# Mutating a nanobody against an ABM domain-containing protein

The starting design is a nanobody that lies across helices of its target, an ABM domain-containing protein from Pseudomonadota, and reaches a loop onto the target's strands. Nothing here is assayed: all structures and effects on binding are a model's predictions.

Target: MTLKLIAEDFIQPEHLNAVLPLYQELVEKTRSESGCIAYDLYHDHKQKGHFVFIEEWMSREALDLHVQSEHFQRLVPLIDQYQIQAGRFTHLHRFEVLLSNKE

Starting design: QLQLVESGGGLVQAGGSLRLSCTASGSTFQMGWFRQGPGKEREFVAYINVNTGTAYYADSVKGRFTISRDNAKNTLYLQMNSLKSEDTAVYYCAARSFENYRKPVWGKGTRVTVSS

Computed backbone of the complex, before any changes:
């Protein structure tokens, strides 16, 4: 059973130049993980610094390996220093697919 | 709900040492320290992978600070040696658990003041 996740980051807008290379490396290396089905990062064009990850993982074990990966462990704390302290986090792994255009 | 309690802050002379502690109320896979000095923005100090013990440090503290963890006590330590006035800050513990892996839980902080 695959896991689907939506996660939101709220980055201080004055630090976007510092954070974007960290996000780029995180996305590139995460997409290379064998358990990663999808890992896409979006920037809210109406709210500077609001980022949304849309992720899909083959299993809970695949997600556990992801958070143990060298790139997650190194890059995510560096991004954390630029986060606005309050933010939202949504767990999609509690959701079942209702309607999908995938076979 | 994961909670973090820091301790060990205080006033210390330049060149001195302090050890900070952070106890987590639940299971974590990543723990670390951040700090915010007077008039400065929050910055990364150090973190540790709970499972492998691999540690990473900011360049400004490398060689002077050591992060470590006592797994049995679920407690994170930061040994700070050769302290300088620029190390004066509120130090925050941060941790991640699988329940909220995308966002860390933050402690309330412990103040370190380094006097000359």
């Amino acid at each position: 059973m695959t896991l689907k996740l939506i996660a939101e980051d709220f980055i201080q807008p004055e630090h976007l130049n510092a954070v974007l290379p960290l996000y780029q490396e995180l996305v590139e290396k995460t997409r290379s993980e064998s358990g990663c089905i999808a890992y896409d990062l979006y920037h809210d064009h109406k709210q500077k610094g609001h980022f949304v990850f849309i992720e899909e993982w083959m299993s809970r074990e695949a997600l556990d390996l992801h958070v143990q990966s060298e790139h997650f462990q190194r890059l995510v704390p560096l991004i954390d220093q630029y986060q606005i302290q309050a933010g939202r986090f949504t767990h999609l792994h509690r959701f079942e697919v209702l309607l999908s255009n995938k076979e | 709900q994961l909670q973090l309690v820091e301790s060990g802050g205080g006033l210390v002379q330049a060149g001195g040492s302090l050890r900070l502690s952070c106890t987590a109320s639940g299971s974590t896979f990543q723990m670390g320290w951040f700090r915010q000095g007077p008039g400065k923005e929050r910055e990364f100090v150090a973190y540790i992978n709970v499972n492998t013990g691999t540690a990473y440090y900011a360049d400004s503290v490398k060689g002077r600070f050591t992060i470590s963890r006592d797994n049995a006590k679920n407690t994170l330590y930061l040994q700070m040696n050769s302290l300088k006035s620029e190390d004066t800050a509120v130090y925050y513990c941060a941790a991640r658990s699988f329940e909220n892996y995308r966002k860390p839980v933050w402690g309330k902080g412990t103040r370190v003041t380094v006097s000359s």

Numbering is sequential along each chain, with no antibody scheme. The binder's Q30, F34, F44 and Y47 gather around target P77, and its F29, F98 and Y101 around target V67. Binder R96 and R102 form salt bridges with target D80 and D9, respectively.

## Q to F at position 30

Binder Q30 hydrogen-bonds to target Q73 and rests against P77. What does phenylalanine do here?

Predicted affinity falls sharply, and the mutant cannot be placed reliably. A bulky ring unable to form that bond may be the cause.

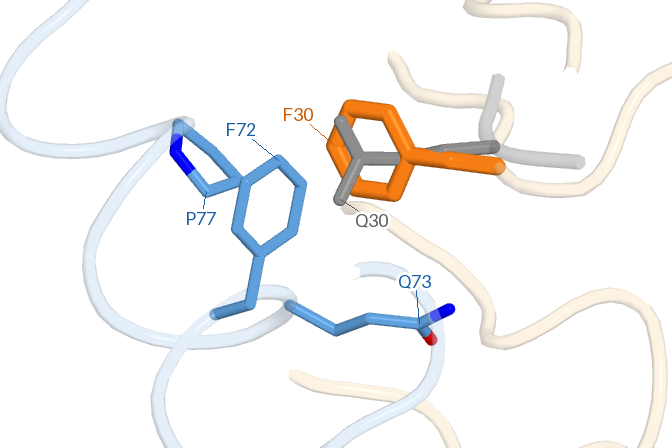
Q to F at position 30 near target F72, Q73 and P77, with the old side chain gray, the new one orange and target residues blue. Here and below, any dashes link polar atoms that lie close in one sampled model; only those that persist from model to model count as bonds in the text.

## Q to Y at position 30, I to L at 48, N to S at 49, N to T at 51

Binder Q30, I48 and N49 meet target Q73, I48 only faintly, while N49 and N51 meet target Q68. What if all four change?

The predicted effect is strongly negative, leaving no trustworthy pose. Losing Q30 again is a plausible cause, though the other mutations may contribute.

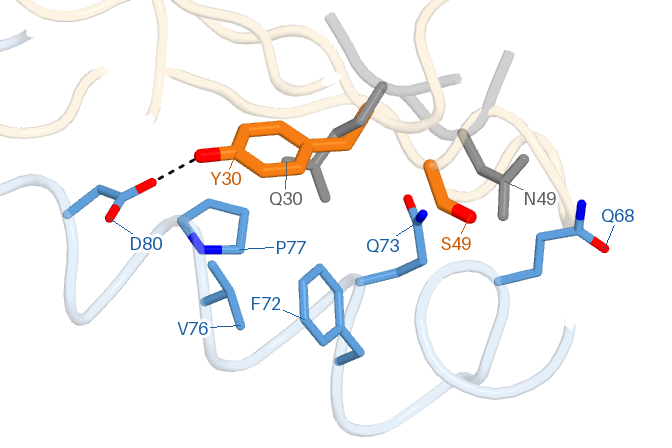
Q to Y at position 30 and N to S at 49, near target Q68, Q73 and P77.

## F to I at position 29, N to K at 51, F to Y at 98, K to Q at 103

Binder F29 touches target V67 and F72, binder N51 target Q68, and binder F98 target D64 and V67; binder K103 lacks a stable partner. How does this combination fare?

Predicted binding is essentially unchanged. Binder I29 loses target F72 and binder Y98 loses target V67, but the new Q103 bonds to the backbone of target G87, perhaps compensating.

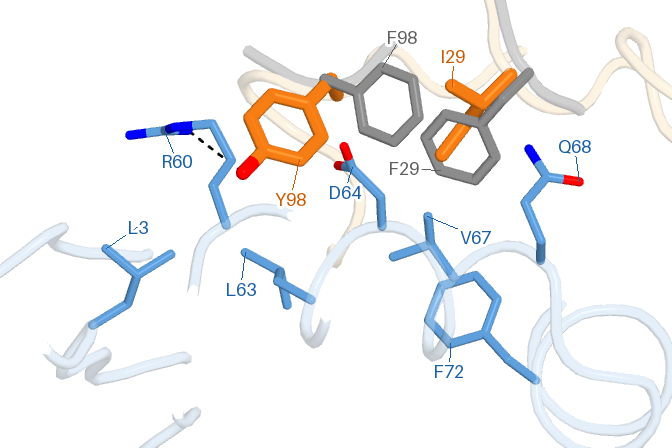
F to Y at position 98 and F to I at 29, near target D64, V67 and F72.

## Y to S at position 101

Binder Y101 sits among target L5, L63, V67, F72 and F89 and hydrogen-bonds to E55. What happens with serine?

Predicted binding is reduced. Serine only grazes target V67, F72 and F89, and is probably too small for this hydrophobic pocket.

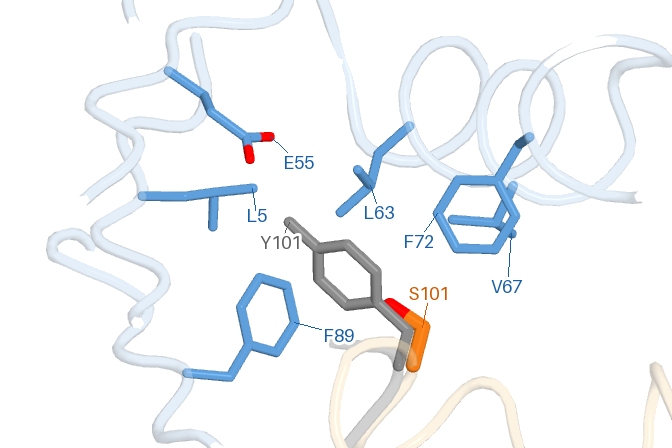
Y to S at position 101, among target L5, E55, V67 and F89.

## F to S at position 29, R to Y at 96, F to E at 98, K to Q at 103

Binder F29 and F98 cover target V67, binder R96 pairs with target D80, and binder K103 is unengaged. What follows from replacing them together?

The mutant underperforms badly in silico and has no dependable pose. Stripping rings from the hydrophobic patch, removing a salt bridge and putting an acid near target D64 could all contribute.

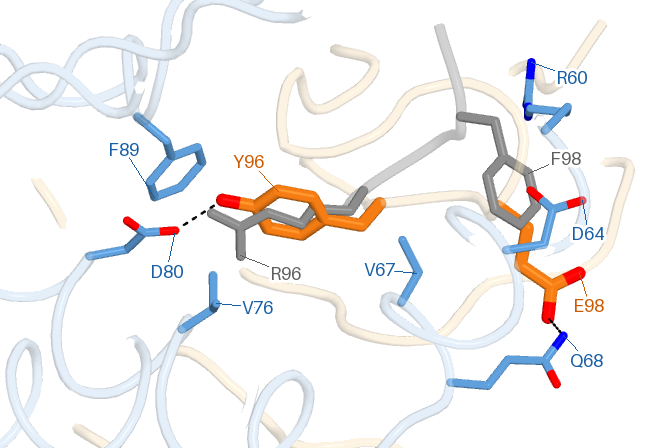
F to E at position 98 and R to Y at 96, near target D64, V67 and D80.

## K to Y at position 103

Binder K103 makes no lasting contact. How does tyrosine compare?

Predicted affinity rises, and this mutant replaces the start as the working design. Y103 lies against target G87, R88 and F89 and hydrogen-bonds to D9 and the backbone of E8. A flat ring with a polar tip seems to suit these strands, even though binder Y101 loses its bond to target E55.

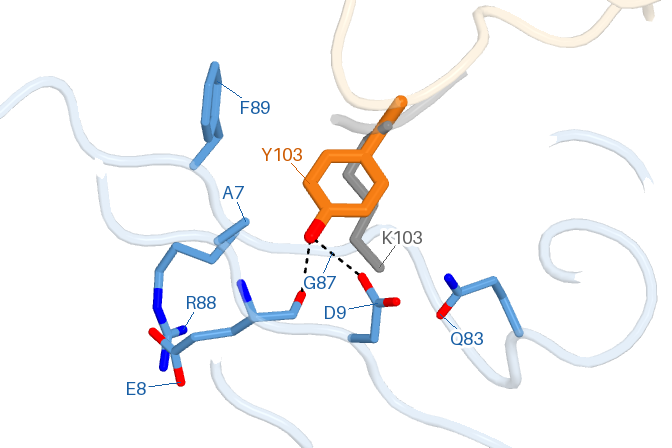
K to Y at position 103, beside target E8, D9, G87, R88 and F89.

## N to K at position 51

In the working design, binder N51 hydrogen-bonds to target Q68. Does lysine make a difference?

Predicted affinity stays about level. K51 merely brushes target Q68, suggesting that the bond contributes little.

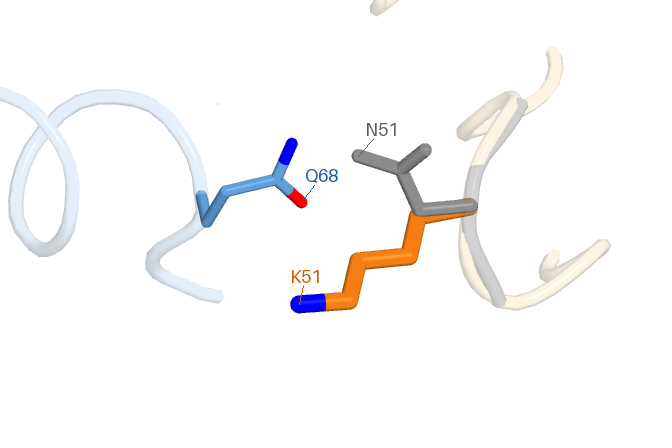
N to K at position 51, beside target Q68.

## R to I at position 102

Binder R102 pairs with target D9 and lies along A7, F53 and F89. What does isoleucine bring?

The mutation is computed to be highly unfavorable. I102 retains only target F89, and binder Y103 loses its bonds to target E8 and D9. Arginine's reach and charge apparently help seat its neighbor too.

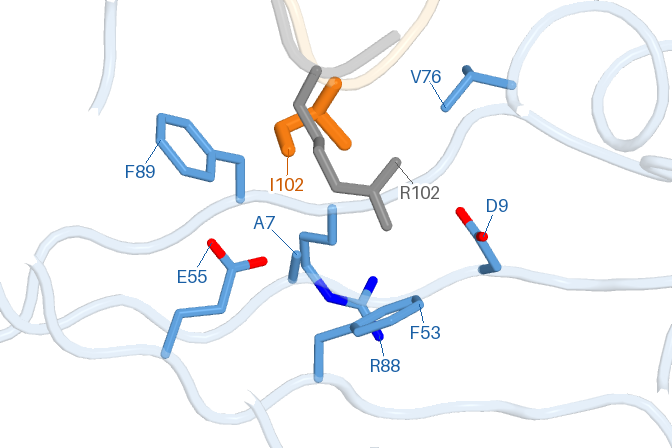
R to I at position 102, near target A7, D9, F53 and F89.

## Y to W at position 47

Binder Y47 touches target Q73, R74 and P77, hydrogen-bonding to the backbone of Q73 and R74. How does a larger ring do?

Predicted binding is practically unchanged. W47 touches only target P77, so tyrosine's bonds look dispensable.

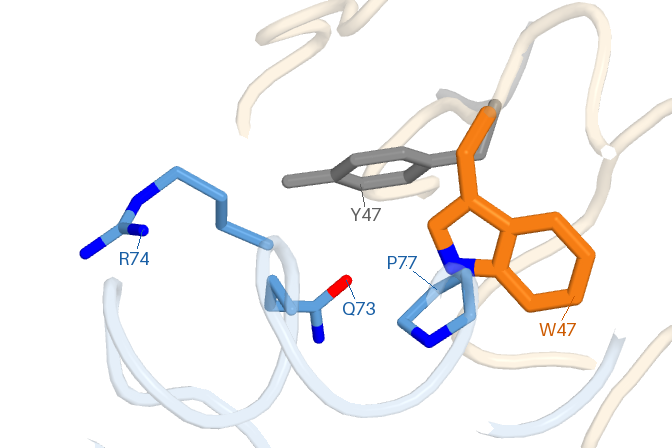
Y to W at position 47, beside target Q73, R74 and P77.

## R to M at position 96

Binder R96 forms a salt bridge with target D80. What is the effect of uncharged methionine?

The predicted effect is negative. M96 settles against target F72 and V76, but this nonpolar contact seemingly cannot replace the charge pair.

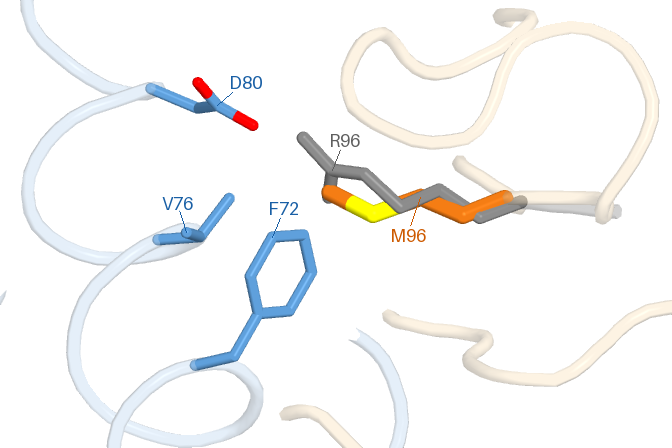
R to M at position 96, near target F72, V76 and D80.

## F to Y at position 29, Q to S at 30, Y to M at 101, R to V at 102

Binder F29 and Y101 touch target V67, while binder Q30 and R102 bond to target Q73 and D9, respectively. What comes of mutating them together?

Predicted affinity falls steeply, and the binder shifts. Its Y29 keeps the old contacts, but S30 disengages, M101 trades the pocket for a backbone bond to target F89, and V102 meets only target A86. Several anchors go at once, so no single mutation can be blamed.

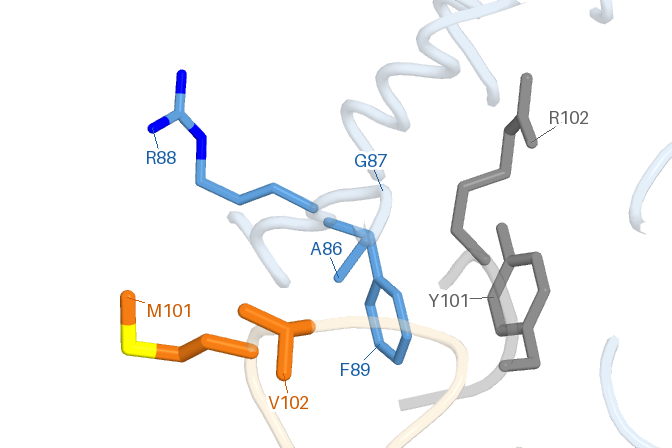
R to V at position 102 and Y to M at 101, near target A86 and F89, with the old binder overlaid on the new pose.

## Y to R at position 47

Binder Y47 rests on the target helix at Q73, R74 and P77. How does arginine fare there?

It underperforms in silico. R47 still reaches target Q73 and P77 but loses R74. The missing ring, or a positive charge near target R74, may be responsible.

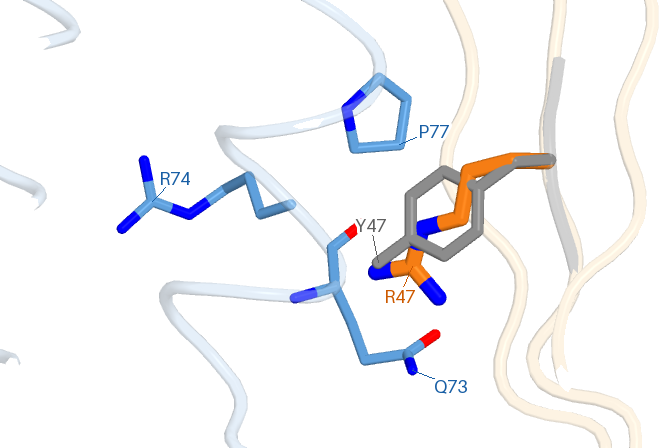
Y to R at position 47, beside target Q73, R74 and P77.

## Y to F at position 47

Binder Y47 bonds to the target backbone at Q73 and R74. What happens without its hydroxyl?

Predicted binding is improved, and F47 joins Y103 in the working design. The ring touches only target P77. Tryptophan does the same without a gain, so contacts alone do not explain this; a compact, wholly nonpolar ring may fit the proline better.

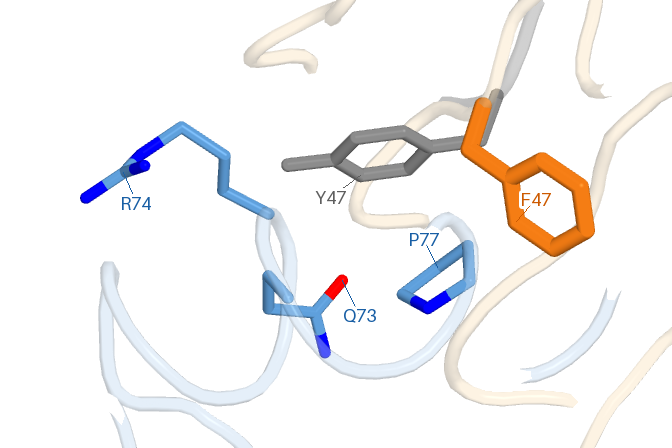
Y to F at position 47, beside target Q73, R74 and P77.

## N to S at position 49, Y to N at 56, N to W at 100, Y to Q at 103

Binder N49 and Y56 touch target Q73, binder N100 has no regular partner, and binder Y103 bonds to target E8 and D9. What does this set do?

Predicted binding is greatly reduced. Binder S49 gains a bond to target Q68, but N56 loses target Q73, W100 stays unengaged, and Q103 keeps only target G87. Losing Y103 probably matters, though it is not isolated here.

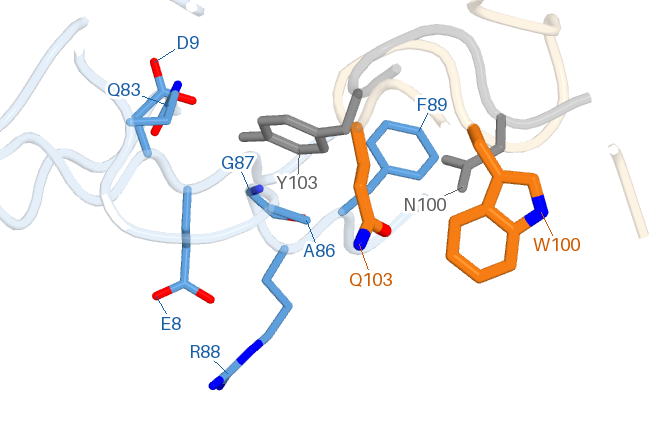
Y to Q at position 103 and N to W at 100, near target E8, D9, G87 and F89.

## T to N at position 52

Binder T52 has no persistent contact with the target. Does asparagine change anything?

The predicted effect is roughly neutral. N52 finds no partner either, presumably because it lies outside the interface.

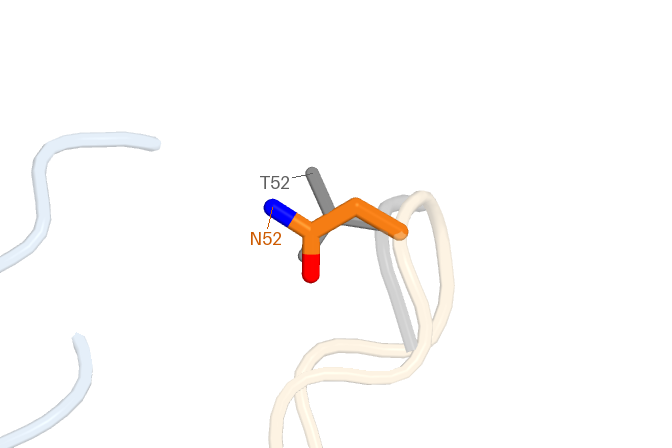
T to N at position 52, with no target residue close enough to draw.

## I to Y at position 48

Binder I48 only skims target Q73. What does tyrosine do in its place?

Predicted affinity falls. Y48 holds no contact itself, while binder N49 gains a bond to target Q73 and binder Y56 loses touch with it. The cause is unclear, but the larger side chain may disturb the nanobody's own packing.

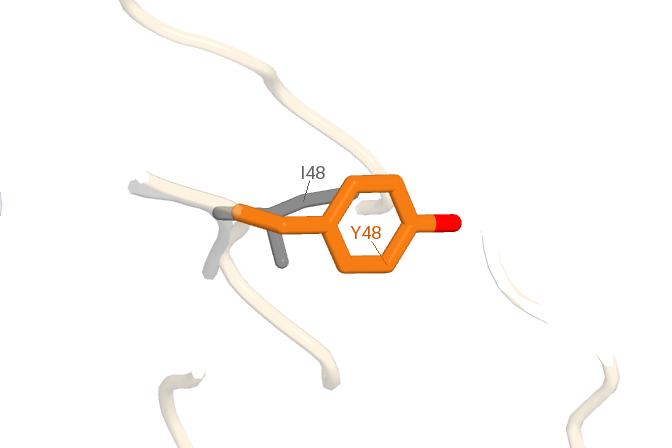
I to Y at position 48, with no target residue close enough to draw.

## P to Y at position 104

Binder P104 leans on target D80. How does tyrosine perform here?

It is computed to be very unfavorable, although Y104 keeps that contact and adds a hydrogen bond to target D80. The contacts offer no explanation; proline's rigidity may hold the binding loop in shape.

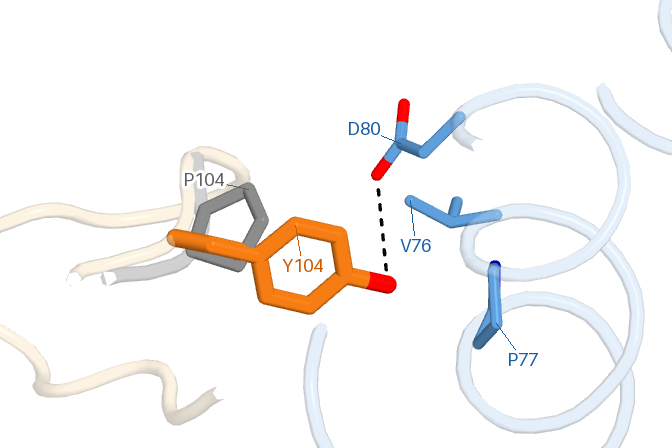
P to Y at position 104, near target V76, P77 and D80.

## F to Y at position 29, N to K at 51, F to Y at 98, N to R at 100

Binder F29 touches target V67 and F72, binder N51 bonds to target Q68, binder F98 covers target D64, V67 and Q68, and binder N100 is unengaged. What is their combined effect when mutated?

The mutant outperforms the working design in silico, and all four mutations are kept. Binder Y29 preserves its contacts, Y98 now hydrogen-bonds to target Q68, K51 rests against that residue, and R100 grazes target F89. Binder Y101 also regains its bond to target E55. The added bonds may help, but no mutation can be credited separately, and K51 alone is neutral in an earlier mutant.

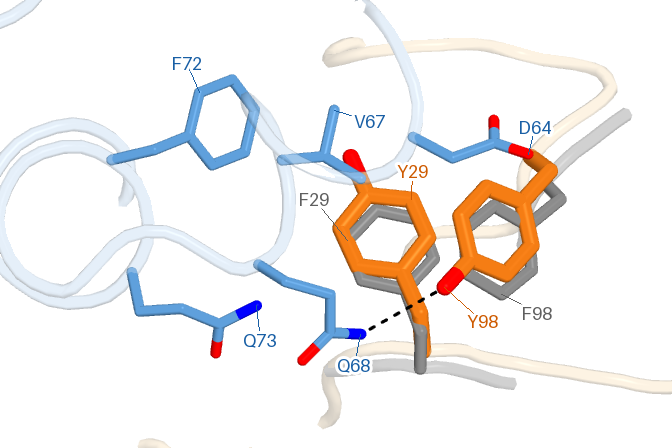
F to Y at positions 98 and 29, near target D64, V67, Q68 and F72.

## The resulting design

This last mutant is the best overall, carrying Y29, F47, K51, Y98, R100 and Y103. Its predicted binding is far better than the start's, and its interface is modelled with confidence.

Final design: QLQLVESGGGLVQAGGSLRLSCTASGSTYQMGWFRQGPGKEREFVAFINVKTGTAYYADSVKGRFTISRDNAKNTLYLQMNSLKSEDTAVYYCAARSYERYRYPVWGKGTRVTVSS

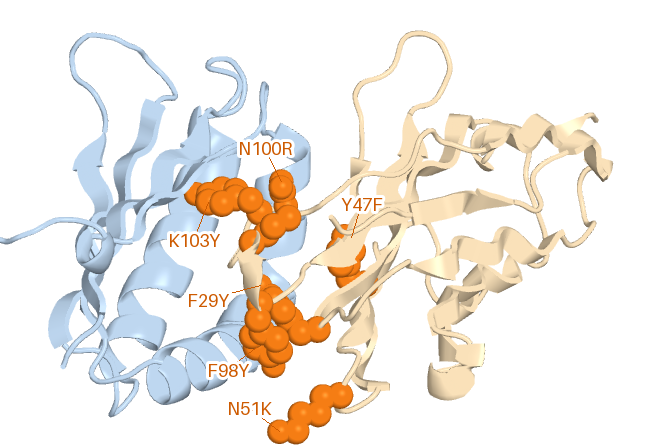
The whole final complex, with the target pale blue, the binder pale orange and side chains that differ from the start as orange spheres.

## What does this target want from a binder?

The predictions favor a loop that combines rings with positive charges. Binder Y101 fills the pocket lined by target L5, L63, V67 and F89, and binder Y103 lies on the strands, bonding to target E8 and D9. Arginines at binder positions 96 and 102 pair with target D80 and D9.

Along the helices, they favor phenylalanine at binder position 47, joining the unmutated F34 and F44 around target P77, and glutamine at 30 to bond with target Q73. The best design also keeps aromatic rings at 29 and 98 over target V67. Binder positions 51 and 52 tolerate the single mutations tried.

The predictions argue against aromatic residues at binder position 30, a small side chain at 101, hydrophobic replacements for either salt-bridging arginine, and arginine at 47. They also favor keeping binder I48 and P104 over tyrosine, even though both touch the target only sparingly.